# Antibody substitutions against a Caldibacillus debilis DUF2624 domain-containing protein

Target sequence: MGFLENLIQMKLKTATGKDVMKISRAFELGINEAAAEKIAAYLRKNPVNILNHSDRLKLVKEISRIAGEQPAKKIYRILSELTR

Starting antibody Fv, with heavy (HC) and light (LC) chains each numbered sequentially: VH: DVQLQESGPSLVKPSQTLSLTCSVTGDPDAGDVWSWIRKFPGNRLEYMGYVISSDKLGYNPSLKSRISITRDTSKNQYYLDLNSVTTEDTATYYCANTFQMYWGQGTLVTVSA VL: DIVLTQSPATLSVTPGNSVSLSCRASQSVKKWLHWYQQKSHESPRLLIKFAKYLNSGIPSRFSGSGSGTDFTLSINSVETEDFGMYFCQQTSIFPPTFGGGTKLEIK

All structures and binding outcomes here are computed predictions, not measurements.

## Mutant 1

Problem: HC Gly31 grazes target Lys11, and HC Val33 packs against target Leu7. Would you estimate that HC G31S with V33L strengthens, weakens or preserves binding?

Solution: It weakens binding, by this estimate, so the starting design stays. Ser31 hydrogen-bonds to Lys11 and Leu33 still meets Leu7, but HC Phe99 loses both target residues and HC Ile52 loses target Met10. The bulkier leucine may crowd its neighbours.

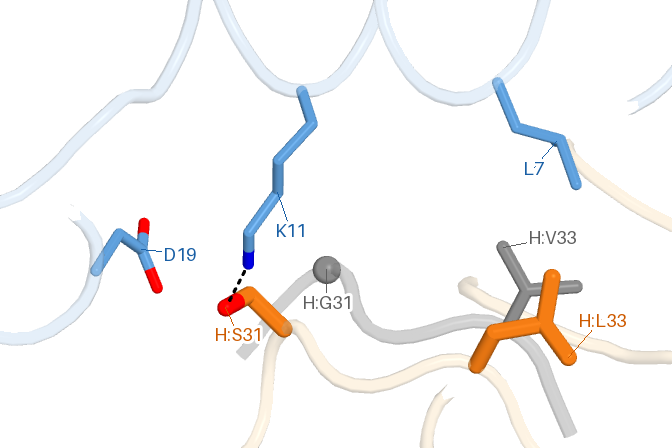
HC G31S and V33L near target Leu7, Lys11 and Asp19, with old side chains gray, new ones orange and target residues blue. The close-ups each come from a single predicted structure, whose polar contacts are dashed; some don't hold up in repeat predictions, and the text doesn't count them.

## Mutant 2

Problem: HC Ile52 rests on target Met10, LC Lys30 on target Arg84, and LC Lys31 brushes target Glu81 and Leu82. Does HC I52L with LC K30E and K31G weaken or strengthen binding?

Solution: It greatly weakens predicted binding and is discarded. No reliable complex emerges, so contacts cannot explain the loss. Removing positive charge near target Glu5 and Glu81 may contribute.

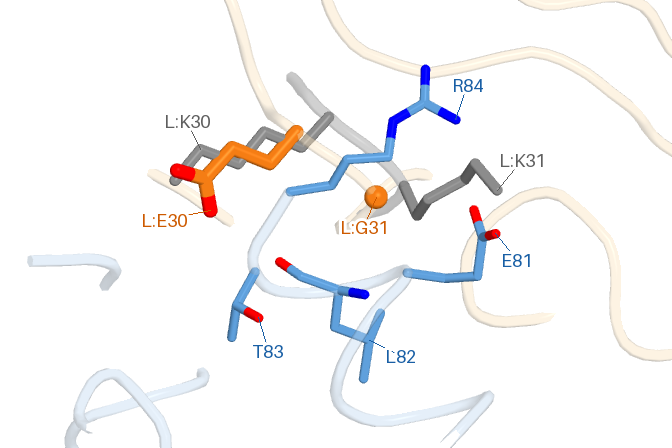
LC K30E and K31G near target Glu81, Leu82, Thr83 and Arg84.

## Mutant 3

Problem: LC Lys52 forms a salt bridge with target Glu81, and LC Ile93 grazes target Phe3. Does LC K52S with I93S reduce binding?

Solution: No, predicted binding increases, and this becomes the best design so far. Each serine only skims the old partner. The salt bridge appears dispensable, but the contacts do not explain the gain.

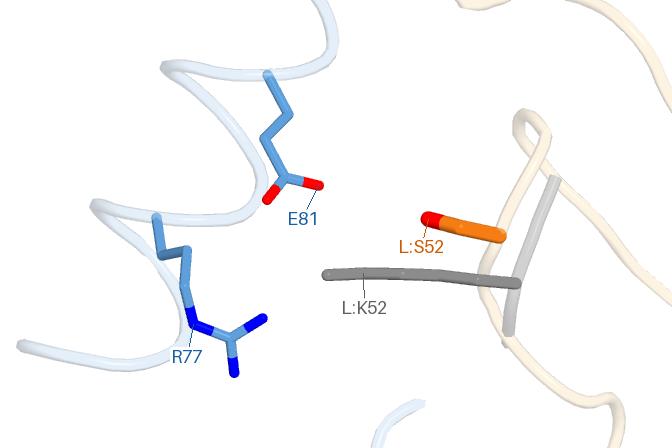
LC K52S near target Arg77 and Glu81.

## Mutant 4

Problem: HC Gly31 brushes target Lys11. LC Trp32 covers target Leu4, Glu5, Ile8 and Leu82, hydrogen-bonding to the Leu82 backbone. Does HC G31E with LC W32I impair binding?

Solution: No, predicted binding is left about intact, and neither substitution is kept. Ile32 retains only Leu4, while Glu31 grazes target Lys11 and Thr14. New contacts may compensate: LC Lys30 pairs with Glu5, and HC Lys56 reaches target Met10.

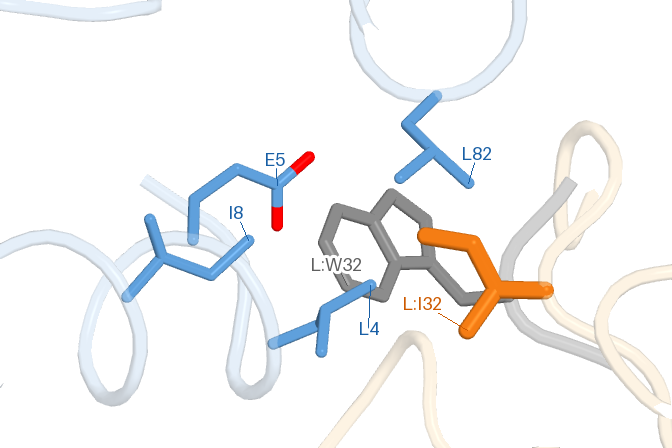
LC W32I near target Leu4, Glu5, Ile8 and Leu82.

## Mutant 5

Problem: HC Met101 lightly touches target Leu4, and LC Lys30 lies against target Arg84. Does binding get worse or better with HC M101F and LC K30R?

Solution: Better, the prediction says, and both substitutions carry forward. Arg30 forms a salt bridge with target Glu5, while Phe101 only grazes Leu4. Arginine's long reach and broad charged tip plausibly help, although the two changes are not tested separately.

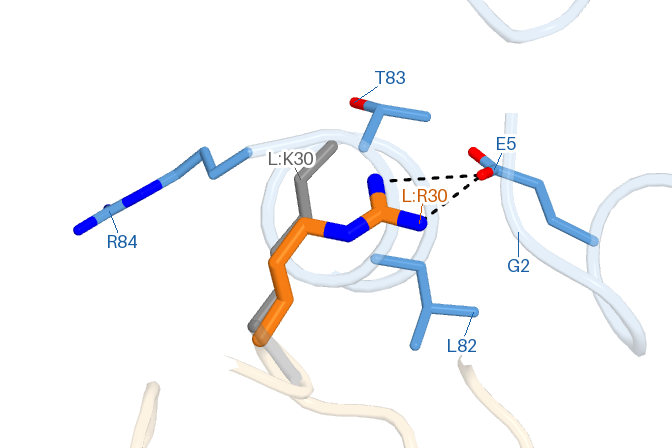
LC K30R near target Gly2, Glu5, Leu82, Thr83 and Arg84.

## Mutant 6

Problem: HC Gly31 grazes target Lys11, HC Val33 meets target Leu7, and HC Phe99 contacts target Leu4, Leu7, Ile8 and Lys11. Is binding preserved with HC G31D, V33A and F99Y?

Solution: Yes, it is essentially preserved in the model, and the best design so far stands. Asp31 forms a salt bridge with Lys11 and a hydrogen bond with target Thr14, and Tyr99 bonds to the Leu7 backbone. Ala33 loses Leu7 and Tyr99 loses Leu4, so polar gains may offset lost packing.

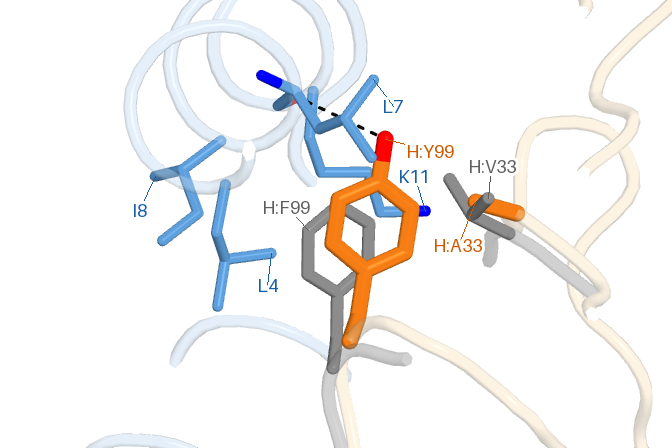
HC F99Y and V33A near target Leu4, Leu7, Ile8 and Lys11.

## Mutant 7

Problem: HC Lys56 brushes target Met10, HC Phe99 lies against target Leu4, Leu7, Ile8 and Lys11, and LC Ser92 shares a backbone hydrogen bond with target Phe3. Would you expect HC K56N and F99Y with LC S92F to strengthen, weaken or preserve binding?

Solution: They weaken it, by this estimate, and are dropped. Asn56 still brushes Met10, Tyr99 adds a bond to the Leu7 backbone, and Phe92 keeps its bond while meeting target Gly2. LC Phe50 loses Leu4, perhaps because the added bulk shifts the fit.

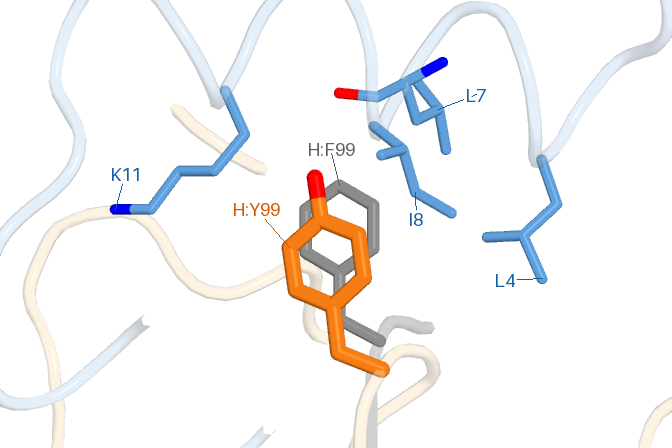
HC F99Y near target Leu4, Leu7, Ile8 and Lys11.

## Mutant 8

Problem: HC Gly31 skims target Lys11, HC Gln100 rests on target Lys22, and LC Asn55 has no lasting target contact. Do HC G31D and Q100E with LC N55Q weaken or strengthen binding?

Solution: They strengthen predicted binding, and all three join the best design so far. Asp31 packs against Lys11 and hydrogen-bonds to target Thr14, Glu100 forms a salt bridge with Lys22, and Gln55 stays clear of the target. HC Phe101 also settles onto target Leu4. Acidic side chains probably suit this lysine-rich patch, though no single substitution can be credited.

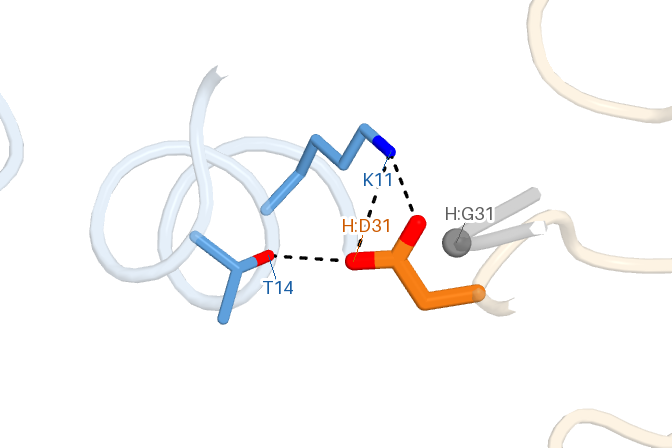
HC G31D near target Lys11 and Thr14.

## Mutant 9

Problem: HC Thr98 grazes target Leu4 and Leu7, and LC Lys31 rests on target Glu81. LC Tyr53 packs against target Phe27 and Ile78 and hydrogen-bonds to Glu81. Does HC T98Y with LC K31H and Y53L reduce binding?

Solution: Yes, predicted binding falls sharply, and the mutant is set aside. The model finds no dependable arrangement, leaving the cause open. Leucine lacks both the ring and the hydroxyl that Tyr53 uses.

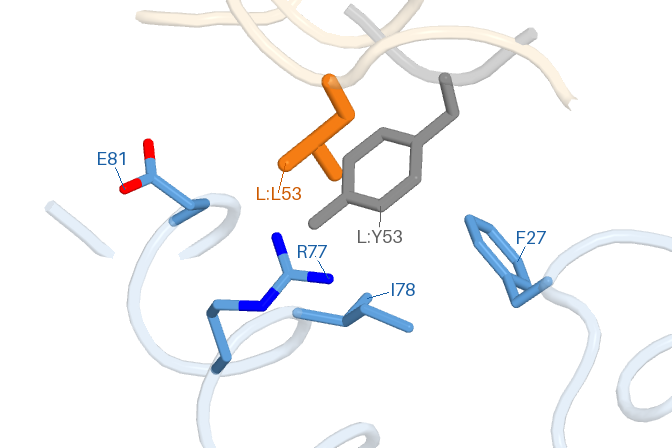
LC Y53L near target Phe27, Arg77, Ile78 and Glu81.

## Mutant 10

Problem: LC Lys31 and Tyr53 both contact target Glu81, and Tyr53 also covers target Phe27 and Ile78. Does LC K31N with Y53L impair binding when HC Thr98 is left alone?

Solution: Yes, modelled binding is severely impaired, so neither is kept. Asn31 bonds to the Glu81 backbone, but Leu53 packs only against Glu81. LC Phe50 loses Phe27, and LC Arg30 and Trp32 lose their bonds to the target Leu82 backbone. Tyr53 may anchor this region, although losing Lys31 could also matter.

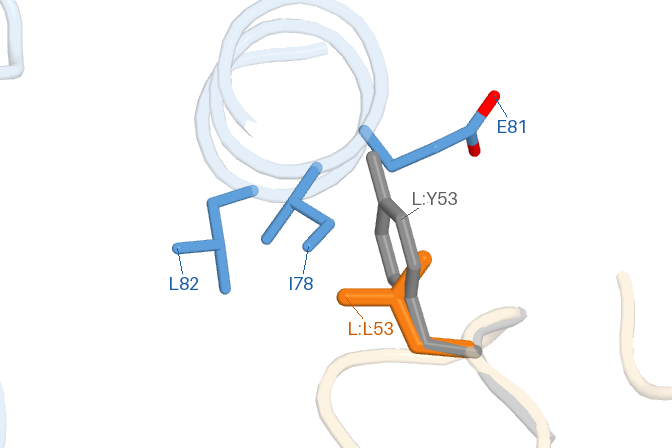
LC Y53L near target Ile78, Glu81 and Leu82, with the old binder laid onto the new pose.

## Mutant 11

Problem: HC Phe101 packs against target Leu4, and LC Pro96 against target Phe3. Does binding get worse or better with HC F101L and LC P96S?

Solution: Most likely neither, according to the prediction, and the best design so far is unchanged. Leu101 loses steady contact, while Ser96 still meets Phe3. HC Tyr47 now reaches Phe3 and HC Asp29 pairs with target Lys22, which may make up the difference.

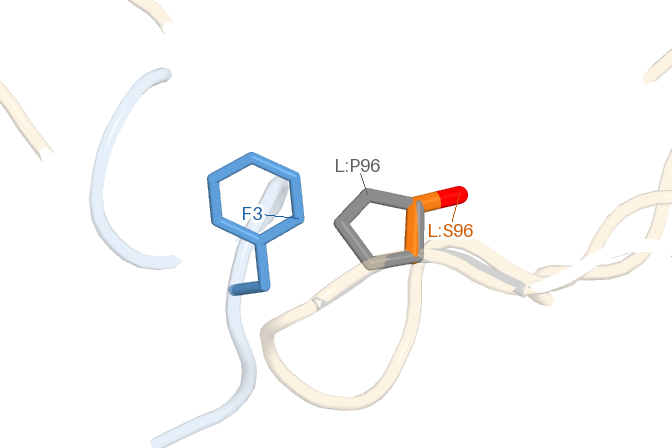
LC P96S near target Phe3.

## Mutant 12

Problem: LC Arg30 pairs with target Glu5, bonds to the target Leu82 backbone and rests on target Arg84. LC Tyr53 contacts target Phe27, Ile78 and Glu81. Is binding preserved with LC R30Y and Y53H?

Solution: No, predicted binding is greatly reduced, and both are discarded. No trustworthy complex is available to show why. Tyrosine cannot replace the arginine's charge, and histidine may be too short to stand in for Tyr53.

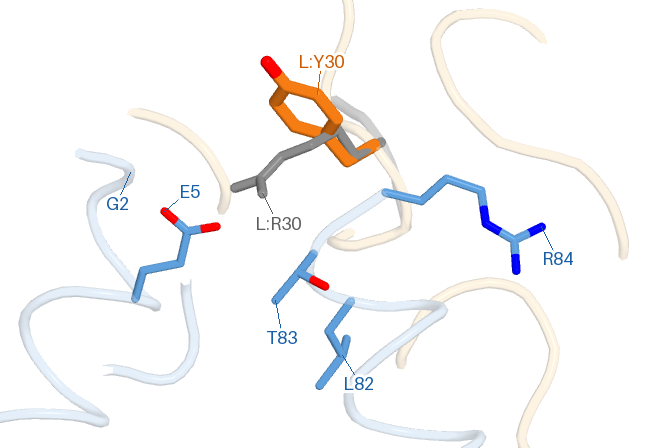
LC R30Y near target Gly2, Glu5, Leu82, Thr83 and Arg84.

## Mutant 13

Problem: HC Asp29 forms a salt bridge with target Lys11 but sits near the like-charged target Asp19. HC Lys56 meets target Met10, and HC Phe99 meets target Leu4, Leu7, Ile8 and Lys11. Would you estimate that HC D29S, K56N and F99Y strengthen, weaken or preserve binding?

Solution: They roughly preserve it, by this estimate, and are not adopted. Ser29 and Asn56 touch the target only lightly, while Tyr99 keeps its packing and bonds to the Leu7 backbone. Ser29 gives up both attraction and repulsion, and HC Asp31 now lies near Asp19, so the effects may cancel.

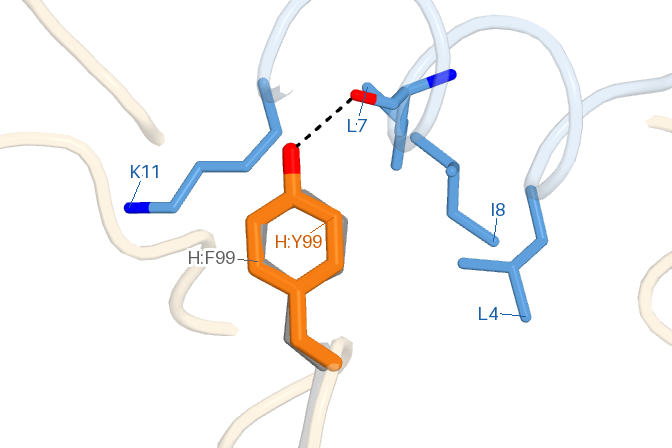
HC F99Y near target Leu4, Leu7, Ile8 and Lys11.

## Mutant 14

Problem: HC Phe99 packs against target Leu4, Leu7, Ile8 and Lys11, and LC Ser92 bonds backbone to backbone with target Phe3. Does HC F99Y with LC S92F weaken or strengthen binding?

Solution: It weakens predicted binding and is dropped. Tyr99 again bonds to the Leu7 backbone and Phe92 meets target Gly2, with no lost contact to explain the decline. F99Y appears in neutral mutants 6 and 13, while S92F appears only in weaker ones, making it the likelier cause.

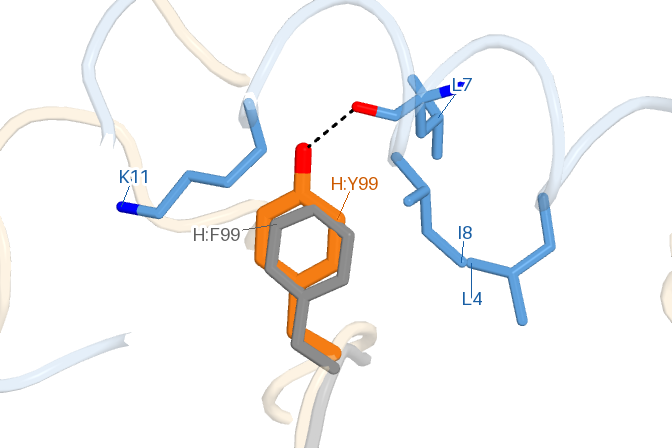
HC F99Y near target Leu4, Leu7, Ile8 and Lys11.

## Mutant 15

Problem: HC Asp31 rests on target Lys11 and hydrogen-bonds to target Thr14. HC Thr98 grazes target Leu4 and Leu7, and LC Phe94 packs against target Phe3. Do HC D31Y and T98E with LC F94L reduce binding?

Solution: Yes, they reduce predicted binding and are not kept. Tyr31 touches Lys11 and Thr14 without the hydrogen bond, Leu94 still meets Phe3, and Glu98 skims Phe3, Leu4 and Leu7. Moving negative charge from a lysine patch to a hydrophobic one is probably unfavorable.

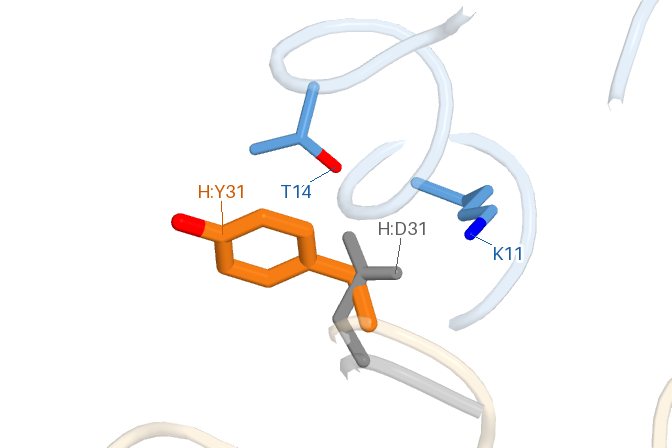
HC D31Y near target Lys11 and Thr14.

## What the target wants

The overall best is mutant 8, carrying HC G31D, Q100E and M101F and LC K30R, K52S, N55Q and I93S. Its modelled interface is confident, and its predicted binding is far better than the starting design's.

Final sequence: VH: DVQLQESGPSLVKPSQTLSLTCSVTGDPDADDVWSWIRKFPGNRLEYMGYVISSDKLGYNPSLKSRISITRDTSKNQYYLDLNSVTTEDTATYYCANTFEFYWGQGTLVTVSA VL: DIVLTQSPATLSVTPGNSVSLSCRASQSVRKWLHWYQQKSHESPRLLIKFASYLQSGIPSRFSGSGSGTDFTLSINSVETEDFGMYFCQQTSSFPPTFGGGTKLEIK

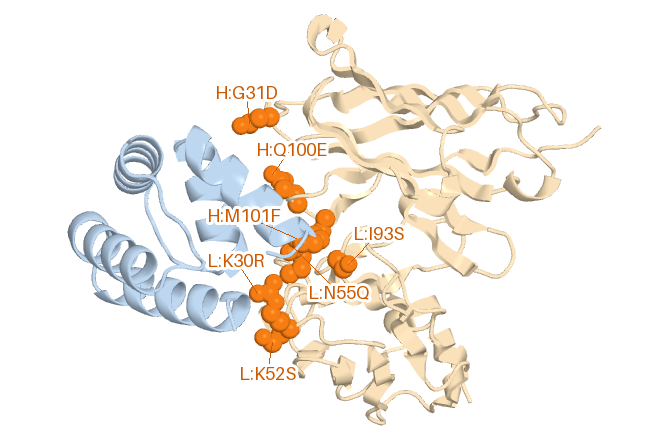
The final complex, with the target pale blue, the binder pale orange and side chains that differ from the start as orange spheres.

The predictions favor hydrophobic, largely aromatic cover for target Phe3, Leu4, Leu7 and Ile8, supplied by HC Val33, Tyr50 and Phe99 and LC Trp32, Phe50 and Phe94. LC Thr91 and Ser92 add backbone hydrogen bonds. Some variation appears tolerated, including tyrosine at HC 99 and isoleucine at LC 32.

They also favor matched charges: acidic HC residues at 27, 29, 31 and 100 facing target Lys11, Lys18 and Lys22, and arginine at LC 30 facing target Glu5. Beside target Phe27, Ile78 and Glu81, they favor keeping LC Tyr53 and Lys31. Every mutant replacing either fares far worse, though always with other substitutions present.

The predictions argue against a bulky ring at LC 92 and, more tentatively, against enlarging HC Val33, placing bulk or charge at HC 98, or removing the positive charge at LC 30.